# Mutating an antibody against a Comamonadaceae protein

The target was the pyridoxamine 5'-phosphate oxidase putative domain-containing protein from Comamonadaceae.

Target sequence: MSVPPIPAALVDMVGRGVSVHVASRDARMRPSVMRGLGLDLDLAAGRITVFVSREQAGQLVLDLSANGHVAVVVSEPLSHRAMQLKATRATLRNAVAADEAVLARYLASMERAVQSVGHAPRMARAMLAHRIEDLVAVSFTPDQAFDQTPGPKAGAALGGQP

Starting antibody Fv, numbered sequentially along each chain: VH: QVQLQQSGAELMNPGASVKISCKSTGYTFTSYYMEWVKQRPGHGLEWMGEINPFDGGTNHNEKFKGKAIFTADASSNTAYMELSSLTSEDSAVYYCARAPKFRPIGLDYWGQGTLVTVSA VL: DVLMTQTPLSLPVSLGDQASISCRSSQTLYHEDFGNFLEWYLQKPGQSPKLLIYKASNRFSGVPDRVSGSGSGTDFTLKISRVEAEDLGVYYCFQQFGLTDTFGGGTKLEIK

All structures and binding effects here were computed, and only experiments could confirm them.

## 1. Light F97→L

We began in CDR-L3 with light F97→L, at a residue that only grazed target A120 and M123. Predicted affinity was about the same, so the starting antibody remained the incumbent, our best design so far. Leucine brushed the same residues, suggesting that the ring added little.

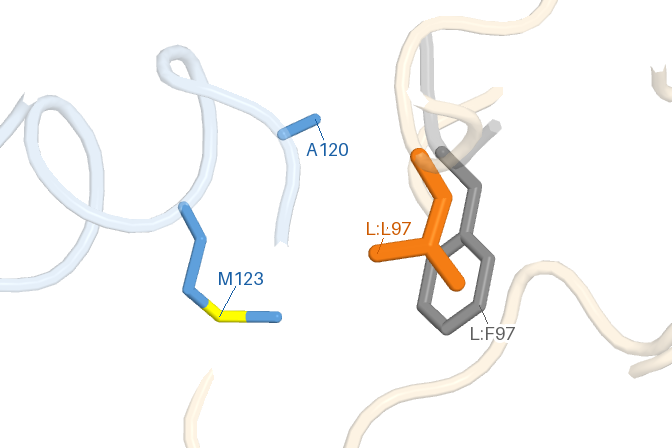
Light F97→L, with the old side chain gray, the new one orange, and target A120 and M123 blue. Throughout, dashed lines are the polar contacts of just the one model drawn; the description keeps to bonds found in a majority of the models.

## 2. Heavy F102→Y

Heavy F102→Y added a hydroxyl to a CDR-H3 residue that lay against target L103, L107 and H130 and shared a backbone hydrogen bond with H130. Predicted affinity was much lower. Tyrosine bonded to the backbone of target L103 instead, and heavy Y33 lost its hydrogen bond to target R125. Accommodating the hydroxyl may have displaced the loop.

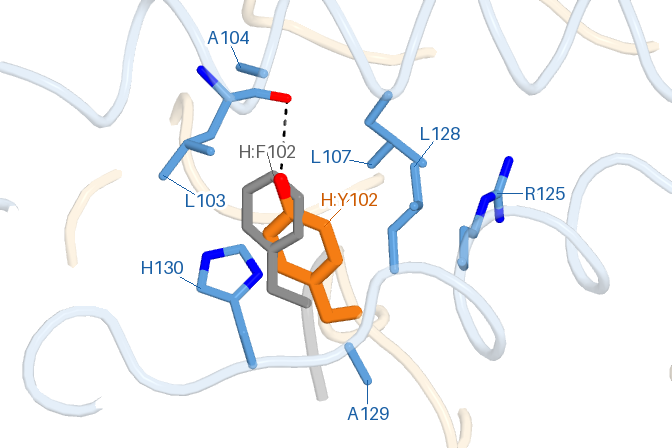
Heavy F102→Y among target L103, L107, R125 and H130.

## 3. Light L99→H

Back in CDR-L3, light L99→H replaced a leucine resting on target H119 and A120. This design had lower predicted affinity. Histidine merely skimmed target A120, so its flat, polar ring probably fitted less snugly.

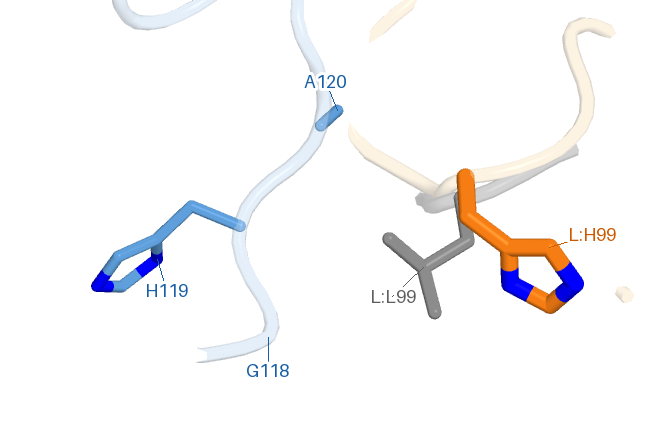
Light L99→H beside target H119 and A120.

## 4. Heavy R103→G

Heavy R103→G removed a CDR-H3 side chain that scarcely reached target H130. Predicted affinity came out far lower. Glycine made a backbone hydrogen bond with target R125, but heavy Y33 lost its bond to that arginine, and heavy F102 its backbone bond to target H130. Glycine's flexibility may have let the loop rearrange.

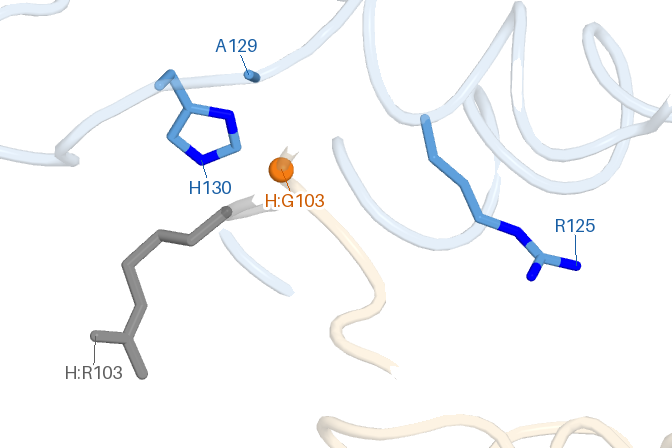
Heavy R103→G with target R125, A129 and H130.

## 5. Light L99→D

Light L99→D put a charge where leucine had covered target H119 and A120. The result was a much lower predicted affinity. The complex could not be modelled reliably, so we had no contacts to inspect, but burying a carboxylate there was plausibly costly.

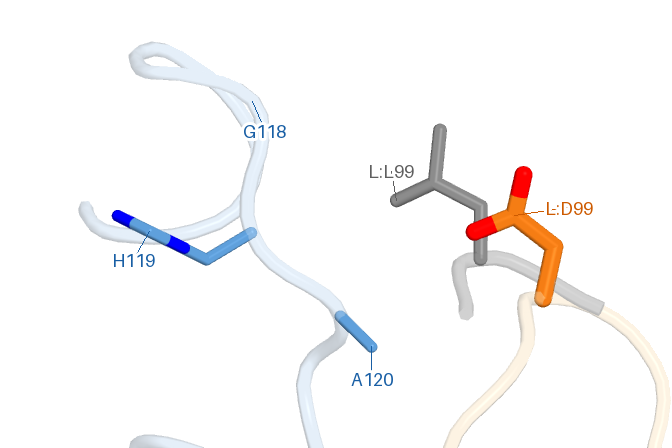
Light L99→D with target G118, H119 and A120.

## 6. Heavy F102→K

Heavy F102→K exchanged the ring beside target L103, L107 and H130 for a flexible, charged chain. Predicted affinity was far lower, and no trustworthy binding geometry emerged. Lysine was presumably a poor partner for the target's leucines.

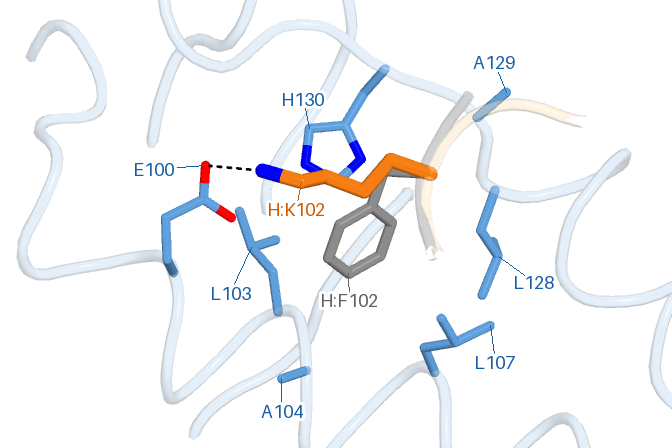
Heavy F102→K with target L103, L107 and H130.

## 7. Light D101→Y

In CDR-L3, light D101→Y replaced an aspartate that pressed against target R122 and formed a salt bridge with it. We saw much lower predicted affinity. Tyrosine made only glancing contact with target A120, P121, R122 and R125, and both the lost charge and the added bulk probably hurt.

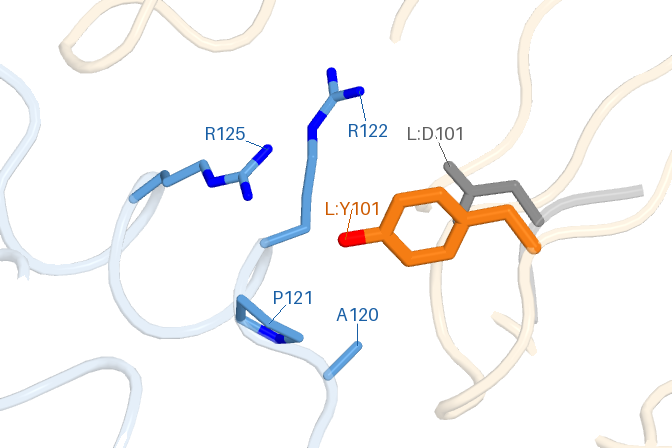
Light D101→Y near target A120, P121, R122 and R125.

## 8. Light Q96→T

Light Q96→T shortened another CDR-L3 residue touching target R122. Predicted affinity was higher, and this design became the incumbent. Threonine touched the same arginine, so the contacts did not explain the gain.

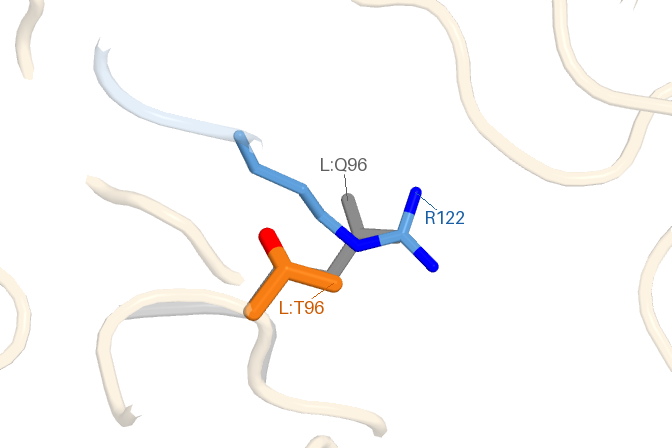
Light Q96→T beside target R122.

## 9. Heavy S31→K

With light T96 carried forward, heavy S31→K altered a CDR-H1 serine that had no consistent target contact. Predicted affinity hardly moved, and the incumbent stayed. Lysine did form a salt bridge with target E100, but the cost of shedding water and immobilizing a long side chain may have cancelled the benefit.

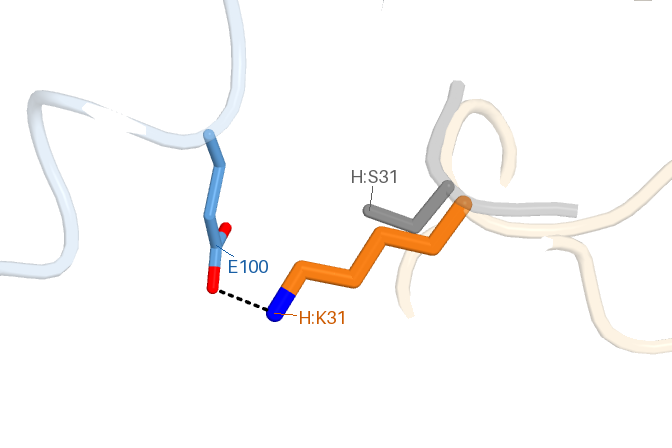
Heavy S31→K with target E100.

## 10. Heavy A99→E

Heavy A99→E introduced an acid into CDR-H3, where alanine had only brushed target R122. The mutation gave higher predicted affinity and joined light T96 in a new incumbent. Glutamate formed a salt bridge with that arginine, probably supplying the reach and charge that alanine lacked.

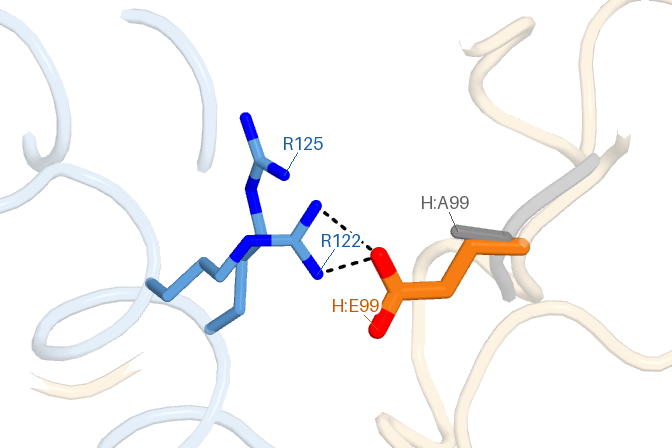
Heavy A99→E near target R122 and R125.

## 11. Heavy R103→Y

Next came heavy R103→Y. In the current incumbent, this arginine leaned on target R131 despite their like charges. Predicted affinity was essentially unchanged, and the mutation was not kept.

Tyrosine grazed target A129, H130 and R131. Heavy F102 gained contact with target E100 but lost L107, while heavy P104 lost target A129. Any relief from repulsion may have been offset by looser packing.

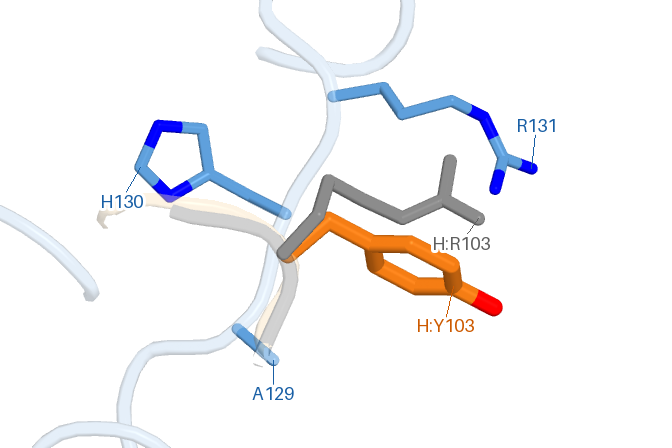
Heavy R103→Y beside target A129, H130 and R131.

## 12. Heavy F102→W

Heavy F102→W enlarged the ring nestled among target L103, A104, L107 and H130. Predicted affinity stayed about level, leaving the incumbent in place. Tryptophan preserved those contacts and the backbone bond to target H130, and added a hydrogen bond to target E100. Among other shifts, heavy E99 gained a salt bridge to target R125, and heavy R103 slipped off target R131. The site apparently tolerated a larger ring when the backbone bond survived.

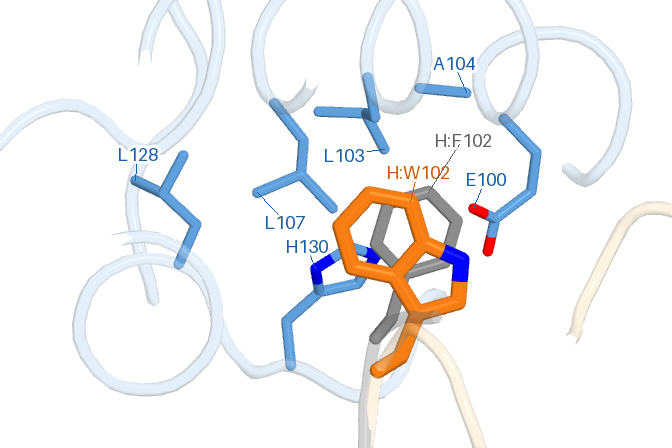
Heavy F102→W among target E100, L103, L107 and H130.

## 13. Light H31→F

In CDR-L1, light H31→F replaced a histidine lying against target M123. With similar predicted affinity, the design did not displace the incumbent. Phenylalanine reached target M123 and M127, but light F34 lost both, so the rings seemed to trade roles.

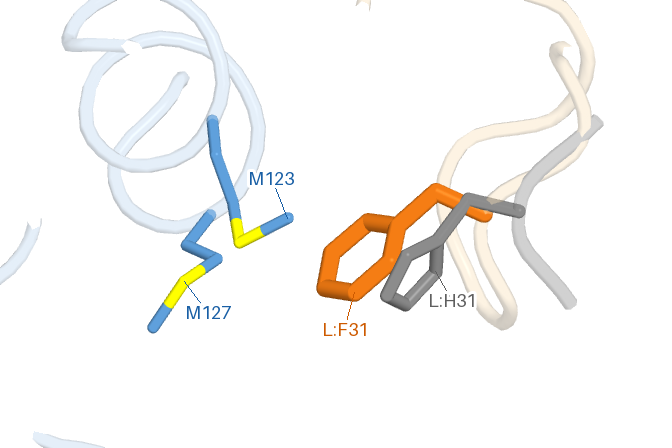
Light H31→F with target M123 and M127.

## 14. Heavy R103→T

Heavy R103→T substituted a small, neutral residue for the arginine against target R131. Predicted affinity showed no clear change, and the incumbent held. Threonine only skimmed target H130 and R131, while heavy F102 picked up target E100. Because tyrosine and threonine were both tolerated, glycine's penalty likely came from the backbone, although it arose on an earlier incumbent.

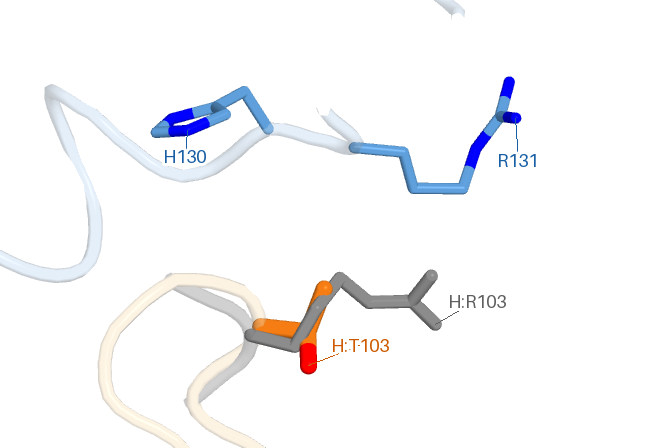
Heavy R103→T near target H130 and R131.

## 15. Light D101→F

Light D101→F removed the aspartate paired with target R122, this time with heavy E99 present. Predicted affinity was lower. Phenylalanine still touched the arginine but could not pair with its charge, and heavy E35 and E50 also lost their salt bridges to it. A new bridge from heavy E99 to target R125 apparently could not compensate.

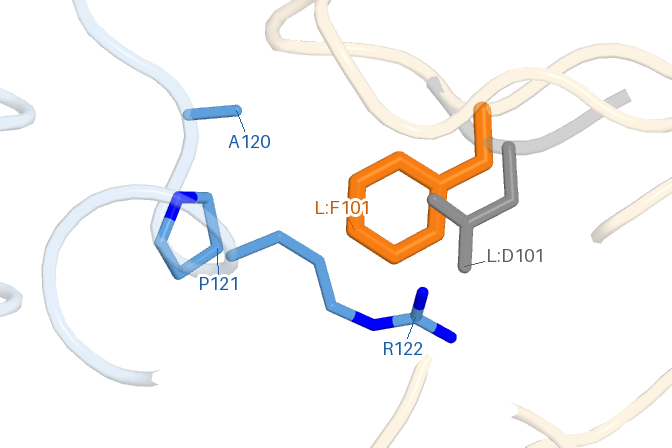
Light D101→F beside target A120, P121 and R122.

## 16. Light F34→Y

Light F34→Y added a hydroxyl to the CDR-L1 ring spanning target M123, A126 and M127. Predicted affinity was comparable, so the incumbent remained. Tyrosine kept close contact only with target A126, suggesting that this position's methionine contacts were dispensable.

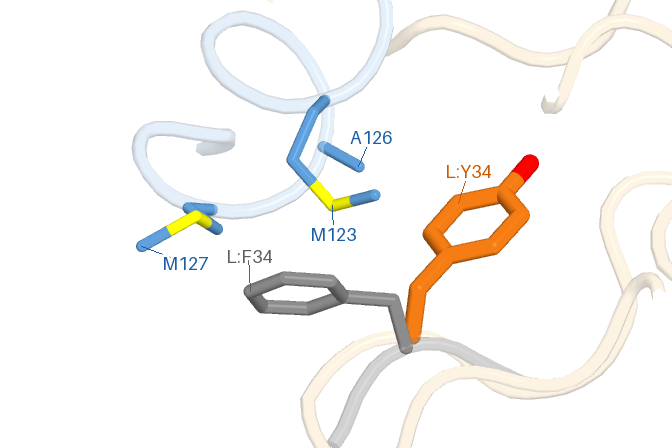
Light F34→Y with target M123, A126 and M127.

## 17. Heavy E50→W

In CDR-H2, heavy E50→W replaced a glutamate salt-bridged to target R122 and R125. Lower predicted affinity followed. Tryptophan settled against target P121, and heavy E35 and E99 formed bridges to target R125, but the hydrogen bonds from heavy Y33 to target R125 and from heavy N59 to target Q115 disappeared. The bulky ring probably disrupted this polar network.

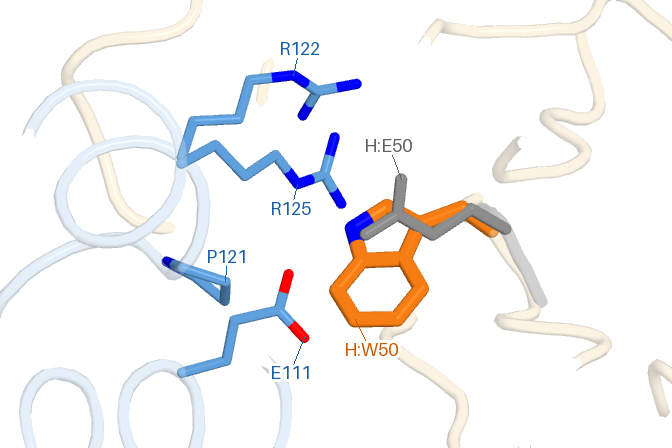
Heavy E50→W near target P121, R122 and R125.

## What the predictions favored

The best design overall carried light Q96→T and heavy A99→E, and had higher predicted affinity than the starting antibody.

Final sequence: VH: QVQLQQSGAELMNPGASVKISCKSTGYTFTSYYMEWVKQRPGHGLEWMGEINPFDGGTNHNEKFKGKAIFTADASSNTAYMELSSLTSEDSAVYYCAREPKFRPIGLDYWGQGTLVTVSA VL: DVLMTQTPLSLPVSLGDQASISCRSSQTLYHEDFGNFLEWYLQKPGQSPKLLIYKASNRFSGVPDRVSGSGSGTDFTLKISRVEAEDLGVYYCFQTFGLTDTFGGGTKLEIK

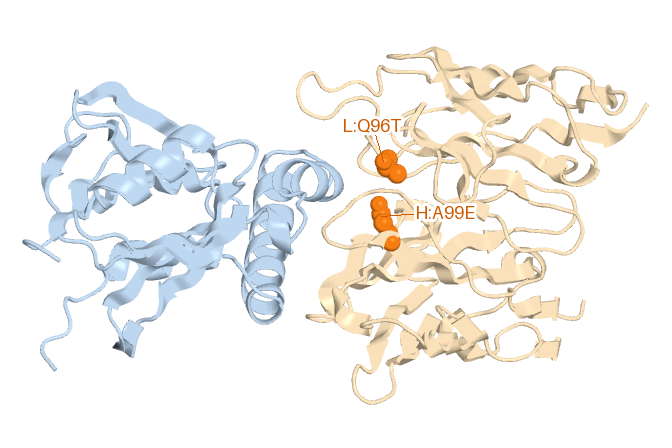
The final complex, with the target pale blue, the antibody pale orange, and light T96 and heavy E99 as orange spheres.

Above all, the predictions favored acids around target R122 and R125. Heavy E35, E50 and E99 and light D101 paired with target R122, while heavy E50 and Y33 engaged target R125. Aromatic replacements at heavy 50 or light 101 lowered predicted affinity. Nearby, threonine was preferred to glutamine at light 96, for reasons that stayed unclear.

They also favored phenylalanine or tryptophan at heavy 102, against target L103 and L107 with the backbone bond to H130 intact, and leucine at light 99, against target H119 and A120. The residues to avoid were tyrosine or lysine at heavy 102, histidine or aspartate at light 99, and glycine at heavy 103. The light-chain rings around target M123 were more forgiving, and extra contacts alone, such as those to target E100, brought no clear gain in predicted affinity.